# Minibinder variants against a Bacillaceae sporulation protein

The target was a sporulation protein from Bacillaceae.

Target sequence: MNQTLAYLREALANYADRHHAVAIHLYKKLRSKPYKNEEQFVRDLSQKEAAFLDRMLRQEMKYAKEEQDDVRIHHLNEIYEQLI

Starting binder: MTEAERLAVVKALFRRARVAFQQLIRSGRASDEILDRHFEIVIRVKRSAGRGDISPTDIEELTELVEELERRAAA

Modelled complex:
Amino acid sequence: MNQTLAYLREALANYADRHHAVAIHLYKKLRSKPYKNEEQFVRDLSQKEAAFLDRMLRQEMKYAKEEQDDVRIHHLNEIYEQLI
Amino acid sequence: MTEAERLAVVKALFRRARVAFQQLIRSGRASDEILDRHFEIVIRVKRSAGRGDISPTDIEELTELVEELERRAAA
């Protein structure tokens, strides 16, 4: 299983308390086909979906930084770099 | 149990889940089945927490998930 996409699945669950419907939508999209990596997934995003994911990843990386969770920062940043 | 006490229990379970989940991912033992189960239970419990309506069933199912994650992480 791609580790970066596995960290994304966890982050979507954590973010659901703020934006439940959007988190479910993106999770279903992520599970709709066998994405090999984050680059492939990001290519399928609409402009609105990409903007939401950008905001989510900024917040989740901030939390990971506060916890000194370098592995989570790395994986979430790999996705974030695809959005730029 | 009060709602505040239920929320505290749920927050501690979320922290345990995060640790075990990370161990599963790093060790290559994460599966679609357990990750989907994690998502489904966590979003339901977070919704109940937001409504102030955490049930004993929410705590039971989240506890069972966390224990299973920890069991797989230790294997």

All structures and effects on binding were predicted computationally, and none was measured.

## Round 1: L35M

Binder L35, in helix 2, lay against target M1 and R9 and made a backbone hydrogen bond to Y27. Replacing it with methionine left the modelled interaction about the same, and the starting design remained the reference. M35 kept these contacts and added target A6, suggesting that a flexible hydrophobic chain of similar size could stand in for leucine.

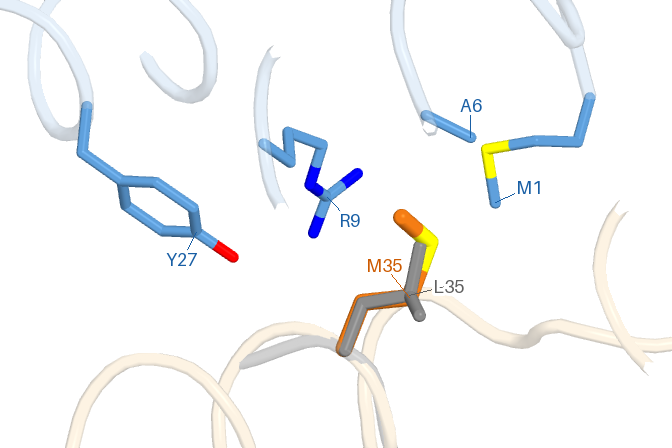
L35M with target M1, A6, R9 and Y27, showing the old side chain in gray, the new one in orange and target residues in blue. Only one of the repeated predictions is pictured each time, with dashes for its possible hydrogen bonds; the discussion ignores those that don't recur across predictions.

## Round 2: A4R, R18W, D32P and K46R

Binder A4 had no steady partner, R18 formed a salt bridge with target E67, D32 paired with target R9 and R31, and K46 touched target N14 and D17. The four edits were predicted to weaken binding greatly and were dropped. The variant could not be placed confidently. Lost salt bridges and a proline in helix 2 were plausible causes, but neither was isolated.

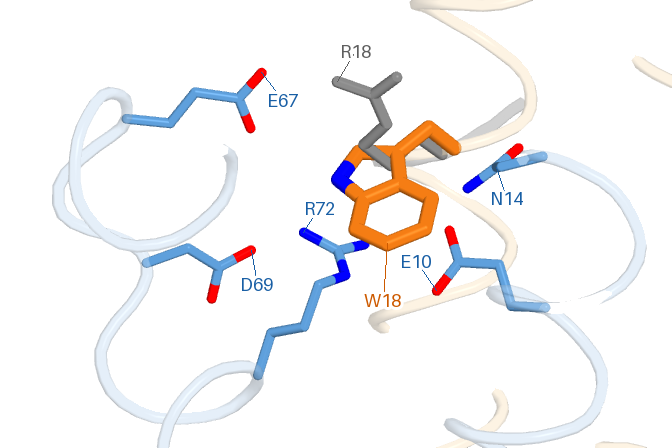
R18W, overlaid on the reference pose, with target E10, N14, E67, D69 and R72.

## Round 3: I43R and R47E

In helix 2, binder I43 rested on target A16, H20 and I24, and binder R47 also met H20. The variant was predicted to bind far worse, so the reference stood. No reliable complex emerged. A charge facing the nonpolar A16 and I24 may have been costly, as may the charge reversal at binder position 47.

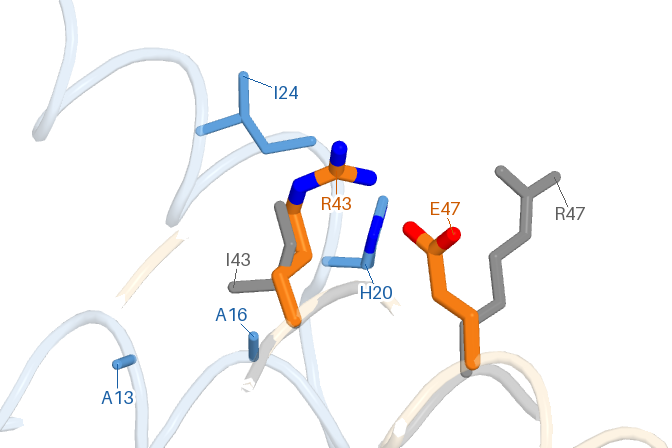
I43R and R47E, overlaid on the reference pose, with target A13, A16, H20 and I24.

## Round 4: L35S and F39L

Both edits shrank hydrophobic binder residues: L35, beside target M1 and R9, and F39, which covered target L12, A13, I24 and Y27. The modelled interaction became much weaker, and the pair was set aside. The binding geometry was uncertain, although reduced nonpolar coverage by helix 2 offered a likely explanation.

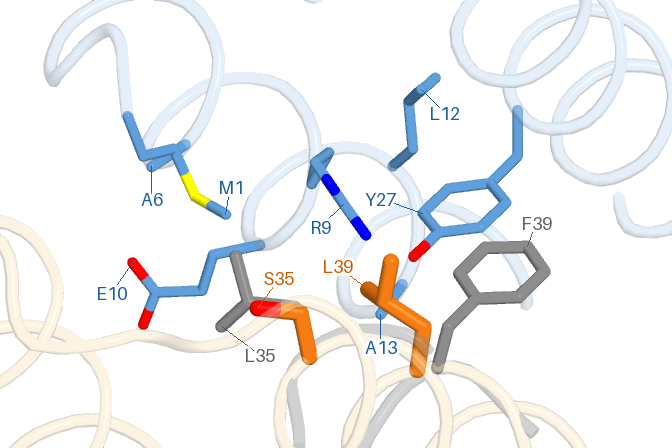
F39L and L35S, overlaid on the reference pose, with target M1, A6, R9, L12, A13 and Y27.

## Round 5: I25V

Binder I25, in helix 1, contacted target Q3, A6 and Y7. Shortening it to valine was predicted to strengthen binding, and this variant became the reference. V25 still sat against Q3 and A6 but no longer reached Y7, while binder F21 gained contact with A6. The helix may have settled differently, but the contacts did not clearly explain the gain.

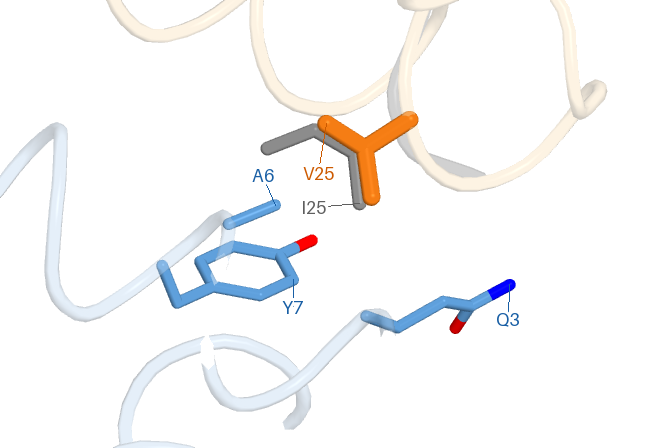
I25V with target Q3, A6 and Y7.

## Round 6: L35F

Phenylalanine replaced binder L35, which now lay among target M1, A6 and R9. Predicted binding fell sharply, and the edit was not kept. F35 retained M1, R9 and the backbone hydrogen bond to target Y27, but both it and binder F21 lost A6, and binder D32 lost a backbone hydrogen bond to R9. The rigid ring probably fitted poorly and disturbed its neighbours.

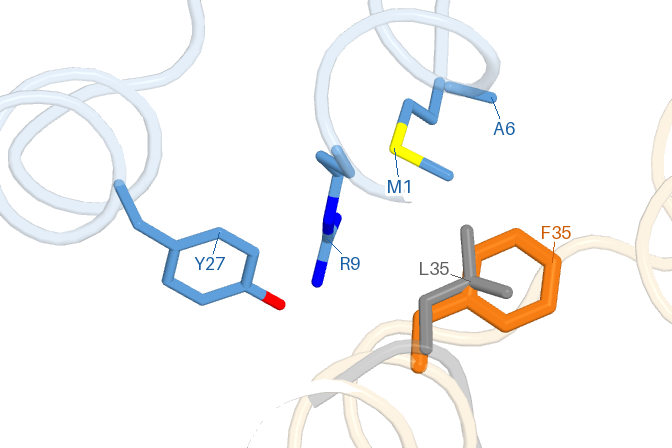
L35F with target M1, A6, R9 and Y27.

## Round 7: F21V and Q22R

Binder F21 touched target A6 and E10, while Q22 met target Y7 and V71 and hydrogen-bonded to D69. With both edits the modelled interaction got stronger, and both entered the reference. V21 kept contact with E10, and R22 formed salt bridges with target E10, E60 and E67, despite lying near the positive target R72. Charge pairing with this acidic patch was a likely benefit, though the smaller V21 may also have helped.

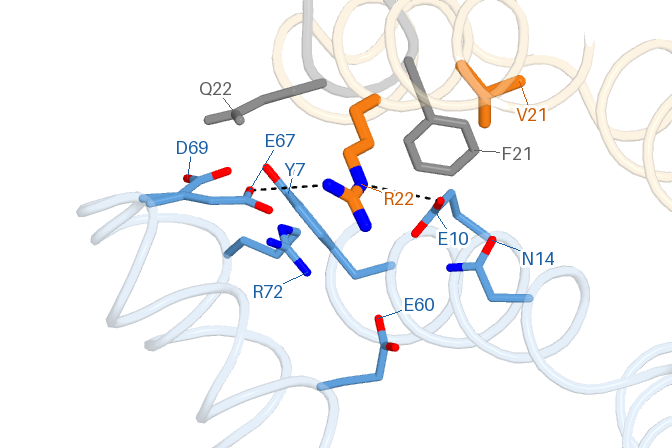
Q22R and F21V with target Y7, E10, E60, E67, D69 and R72.

## Round 8: V9A, V25I, H38R and I43F

Binder V9 made no steady contact, V25 lay against target A6 and Y7, H38 only grazed target A13, and I43 rested on target A16 and I24. The combination was predicted to bind better and was carried forward as the reference.

Binder R38 formed a salt bridge with target E10 and hydrogen bonds to the E10 backbone and N14. The restored I25 also reached E10, F43 kept the partners of I43, and A9 still had none. Binder K46 gained a salt bridge with target D17. The new polar contacts offered a plausible explanation, but no single edit could be credited.

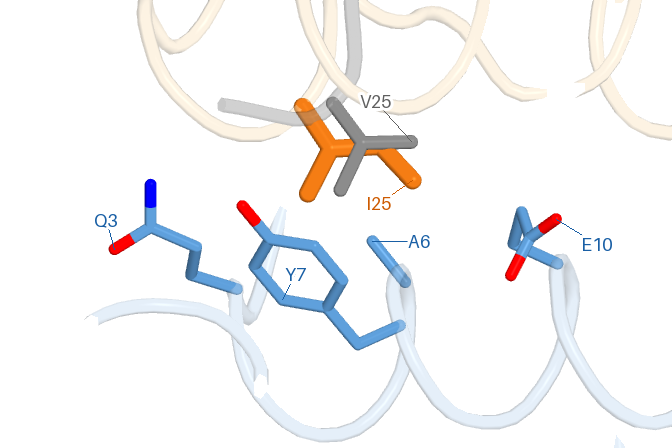
V25I with target Q3, A6, Y7 and E10.

## Round 9: I25V and L35Y

Binder I25 touched target A6, Y7 and E10, and L35 touched target M1, A6 and R9. Editing both made the modelled interaction far weaker, leaving the reference unchanged. The variant had no dependable placement. Since valine had been favoured at position 25 earlier and phenylalanine disfavoured at 35, the tyrosine ring was the likelier cause.

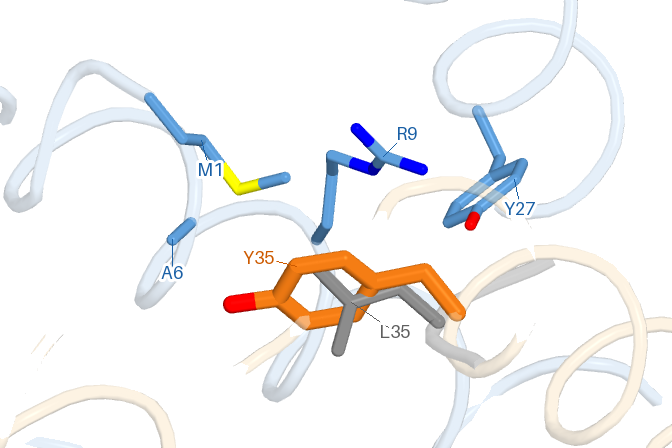
L35Y, overlaid on the reference pose, with target M1, A6, R9 and Y27.

## Round 10: R22Y, S31Y, D32Y and K46E

Binder R22 formed salt bridges with target E10 and E67, D32 with target R9 and R31, and K46 with target D17; loop residue S31 brushed target M1. These edits were predicted to weaken binding severely and were discarded. The complex could not be modelled with confidence. Removing complementary charges along the interface, while placing an acid near D17, probably contributed.

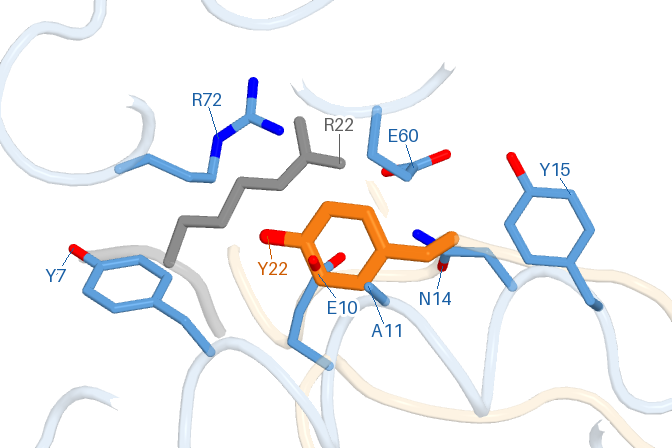
R22Y, overlaid on the reference pose, with target Y7, E10, N14, E60 and R72.

## Round 11: F39L

Binder F39 spanned target A13, A16, I24 and Y27. With leucine there, predicted binding was essentially unchanged, and the reference kept phenylalanine. L39 reached only A13 and Y27, so the full ring appeared dispensable in this setting. That pointed to L35S as the larger problem in round 4, although the surrounding sequence had since changed.

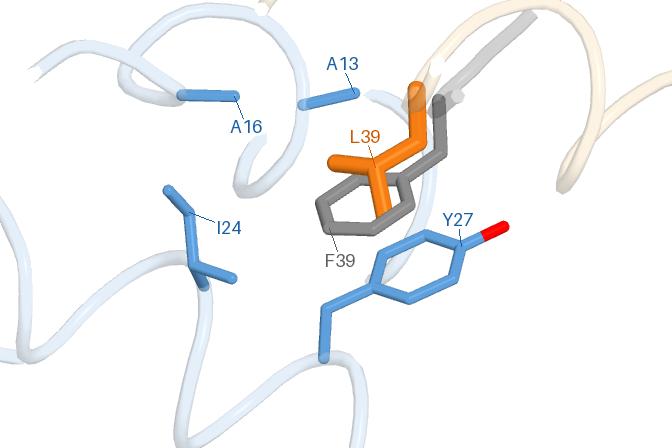
F39L with target A13, A16, I24 and Y27.

## Round 12: R22K and K46V

Binder R22 paired with target E10 and E67, while K46 paired with target D17 and hydrogen-bonded to the N14 backbone. The variant was predicted to bind worse and was not adopted. K22 kept the salt bridge to E67 but not to E10, and V46 touched D17 without either polar bond. Either loss could have accounted for the decline.

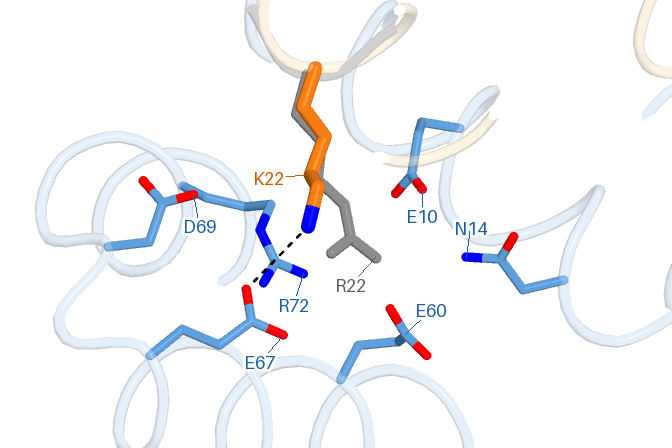
R22K with target E10, N14, E60, E67, D69 and R72.

## Round 13: A30L, D36W, R38W and K46F

Binder A30 lightly touched target M1. The other residues formed salt bridges: D36 with target R9 and R31, R38 with target E10, and K46 with target D17. A much weaker modelled interaction ruled out this set. L30 remained marginal, W36 lay on target Y27 and R31, W38 only skimmed target A13, and F46 touched D17. Binder D32 also lost its bridge to R31. Aromatic bulk apparently could not replace charge pairing.

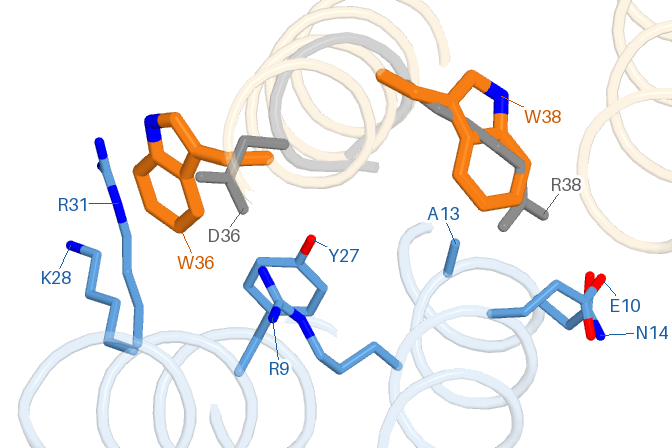
D36W and R38W with target R9, E10, A13, N14, Y27 and R31.

## Round 14: R26F and V42W

Binder R26 touched target V71 and made a backbone hydrogen bond to Q3, while V42 scarcely reached target A13 and A16. The pair was predicted to bind far worse and was dropped. F26 preserved the old contacts and W42 made only glancing ones, although binder D32 lost target M1 and binder L35 lost target A6. These small changes did not explain so large an effect.

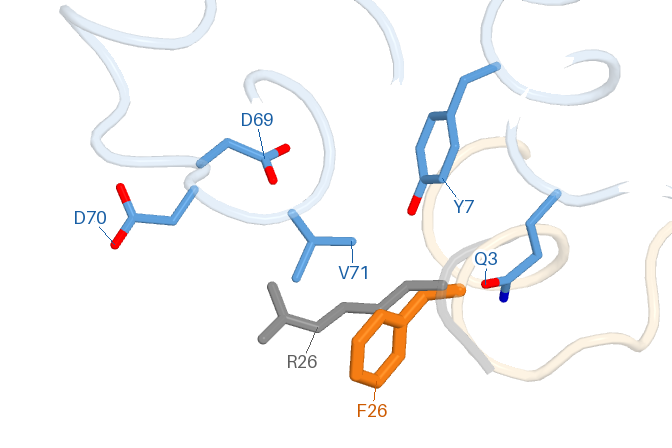
R26F with target Q3, Y7, D69, D70 and V71.

## Round 15: R26Y and D36L

Binder R26 contacted target Q3 and V71, and D36 bridged to target R9 and R31 while hydrogen-bonding to Y27. The modelled interaction weakened greatly, and the reference was retained. No trustworthy arrangement was obtained. Leucine could not supply the charge of D36, but an aromatic residue at position 26, shared with round 14, may also have been unfavourable.

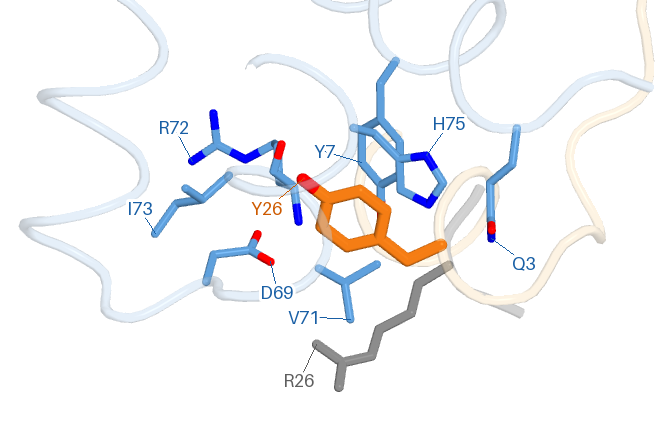
R26Y, overlaid on the reference pose, with target Q3, Y7, D69, V71 and R72.

## Round 16: R18L, R22H, A30V and F39I

Binder R18 touched target N14, R22 paired with target E10 and E67, A30 grazed target M1, and F39 covered the patch around target A13 and Y27. Together the edits were predicted to weaken binding by a wide margin, and none was kept. The new contacts could not be assigned reliably. Histidine, shorter than arginine and mostly uncharged, probably could not sustain the salt bridges, though the other edits may have added to the loss.

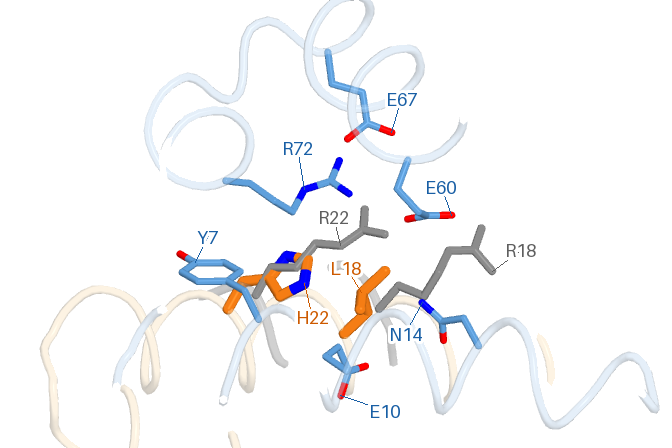
R22H and R18L with target Y7, E10, N14, E60, E67 and R72.

## Round 17: R22W and I25V

Binder R22 engaged target E10, E67 and R72, and I25 lay against target A6, Y7 and E10. This variant was predicted to bind much worse, so the reference held. W22 rested on Y7, E10 and R72 without salt bridges, and V25 lost E10. Binder R18 picked up a bridge to E67, apparently without compensating. Given round 5, the loss of arginine was the more probable cause.

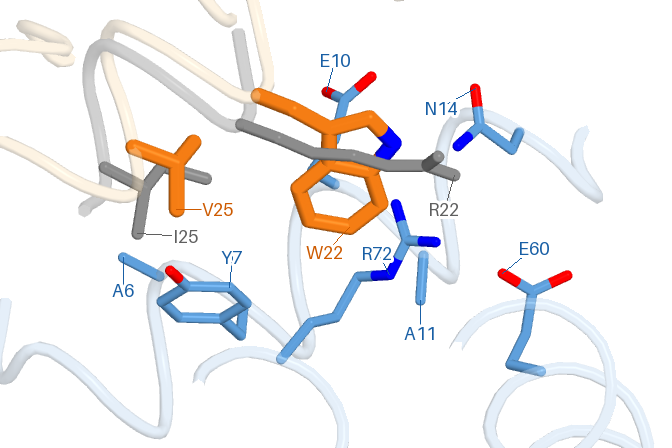
R22W and I25V with target A6, Y7, E10, E60 and R72.

## Round 18: R22I, I25E, L35V and D36N

Binder R22 paired with target E10 and E67, and D36 with target R9 and R31, while binder I25 and L35 both met target A6. The modelled interaction got far weaker, and the edits were rejected. The binder's position was left uncertain. Neutralised salt bridges, an acid near target E10 and a shorter side chain at position 35 could each have played a part.

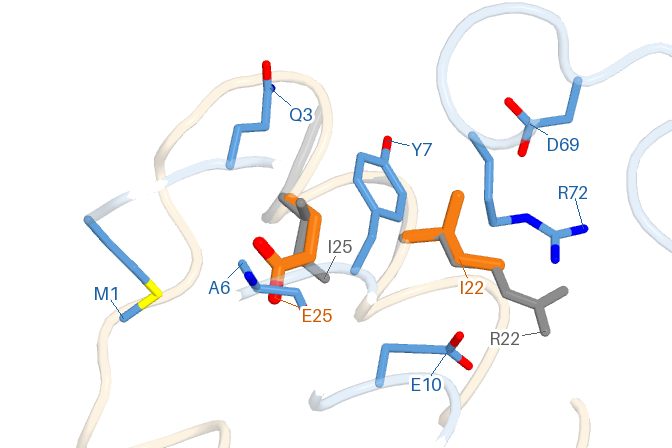
R22I and I25E, overlaid on the reference pose, with target Q3, A6, Y7, E10 and R72.

## Final design and interface preferences

The best design was that of round 8, which was predicted to bind far better than the start. It carried V9A, F21V, Q22R, H38R and I43F, with position 25 back at isoleucine.

Final binder: MTEAERLAAVKALFRRARVAVRQLIRSGRASDEILDRRFEIVFRVKRSAGRGDISPTDIEELTELVEELERRAAA

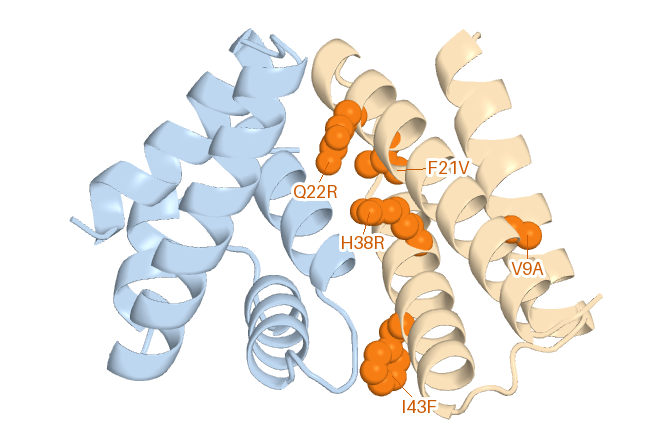
The final complex, with the target in pale blue, the binder in pale orange and side chains that differ from the start as orange spheres.

The predictions favoured matched charges around a hydrophobic centre. Binder R22, R38 and K46 supplied positive charge to target E10, E67 and D17, while binder D32 and D36 supplied negative charge to target R9 and R31. Every variant that removed one of these charges was predicted to bind worse, although each also carried other edits.

In the centre, the predictions favoured leucine or methionine at binder position 35, and isoleucine or valine at 25, both near target A6. Phenylalanine or leucine served at 39, and isoleucine or phenylalanine at 43, over the patch formed by target A13, A16, I24 and Y27. Valine sufficed at 21 alongside R22.

The clearest change to avoid was an aromatic ring at binder position 35. Combined edits also argued, less directly, against small residues at 35, charged residues at 25 or 43, aromatic residues at 26, and exchanging salt bridges for hydrophobic bulk.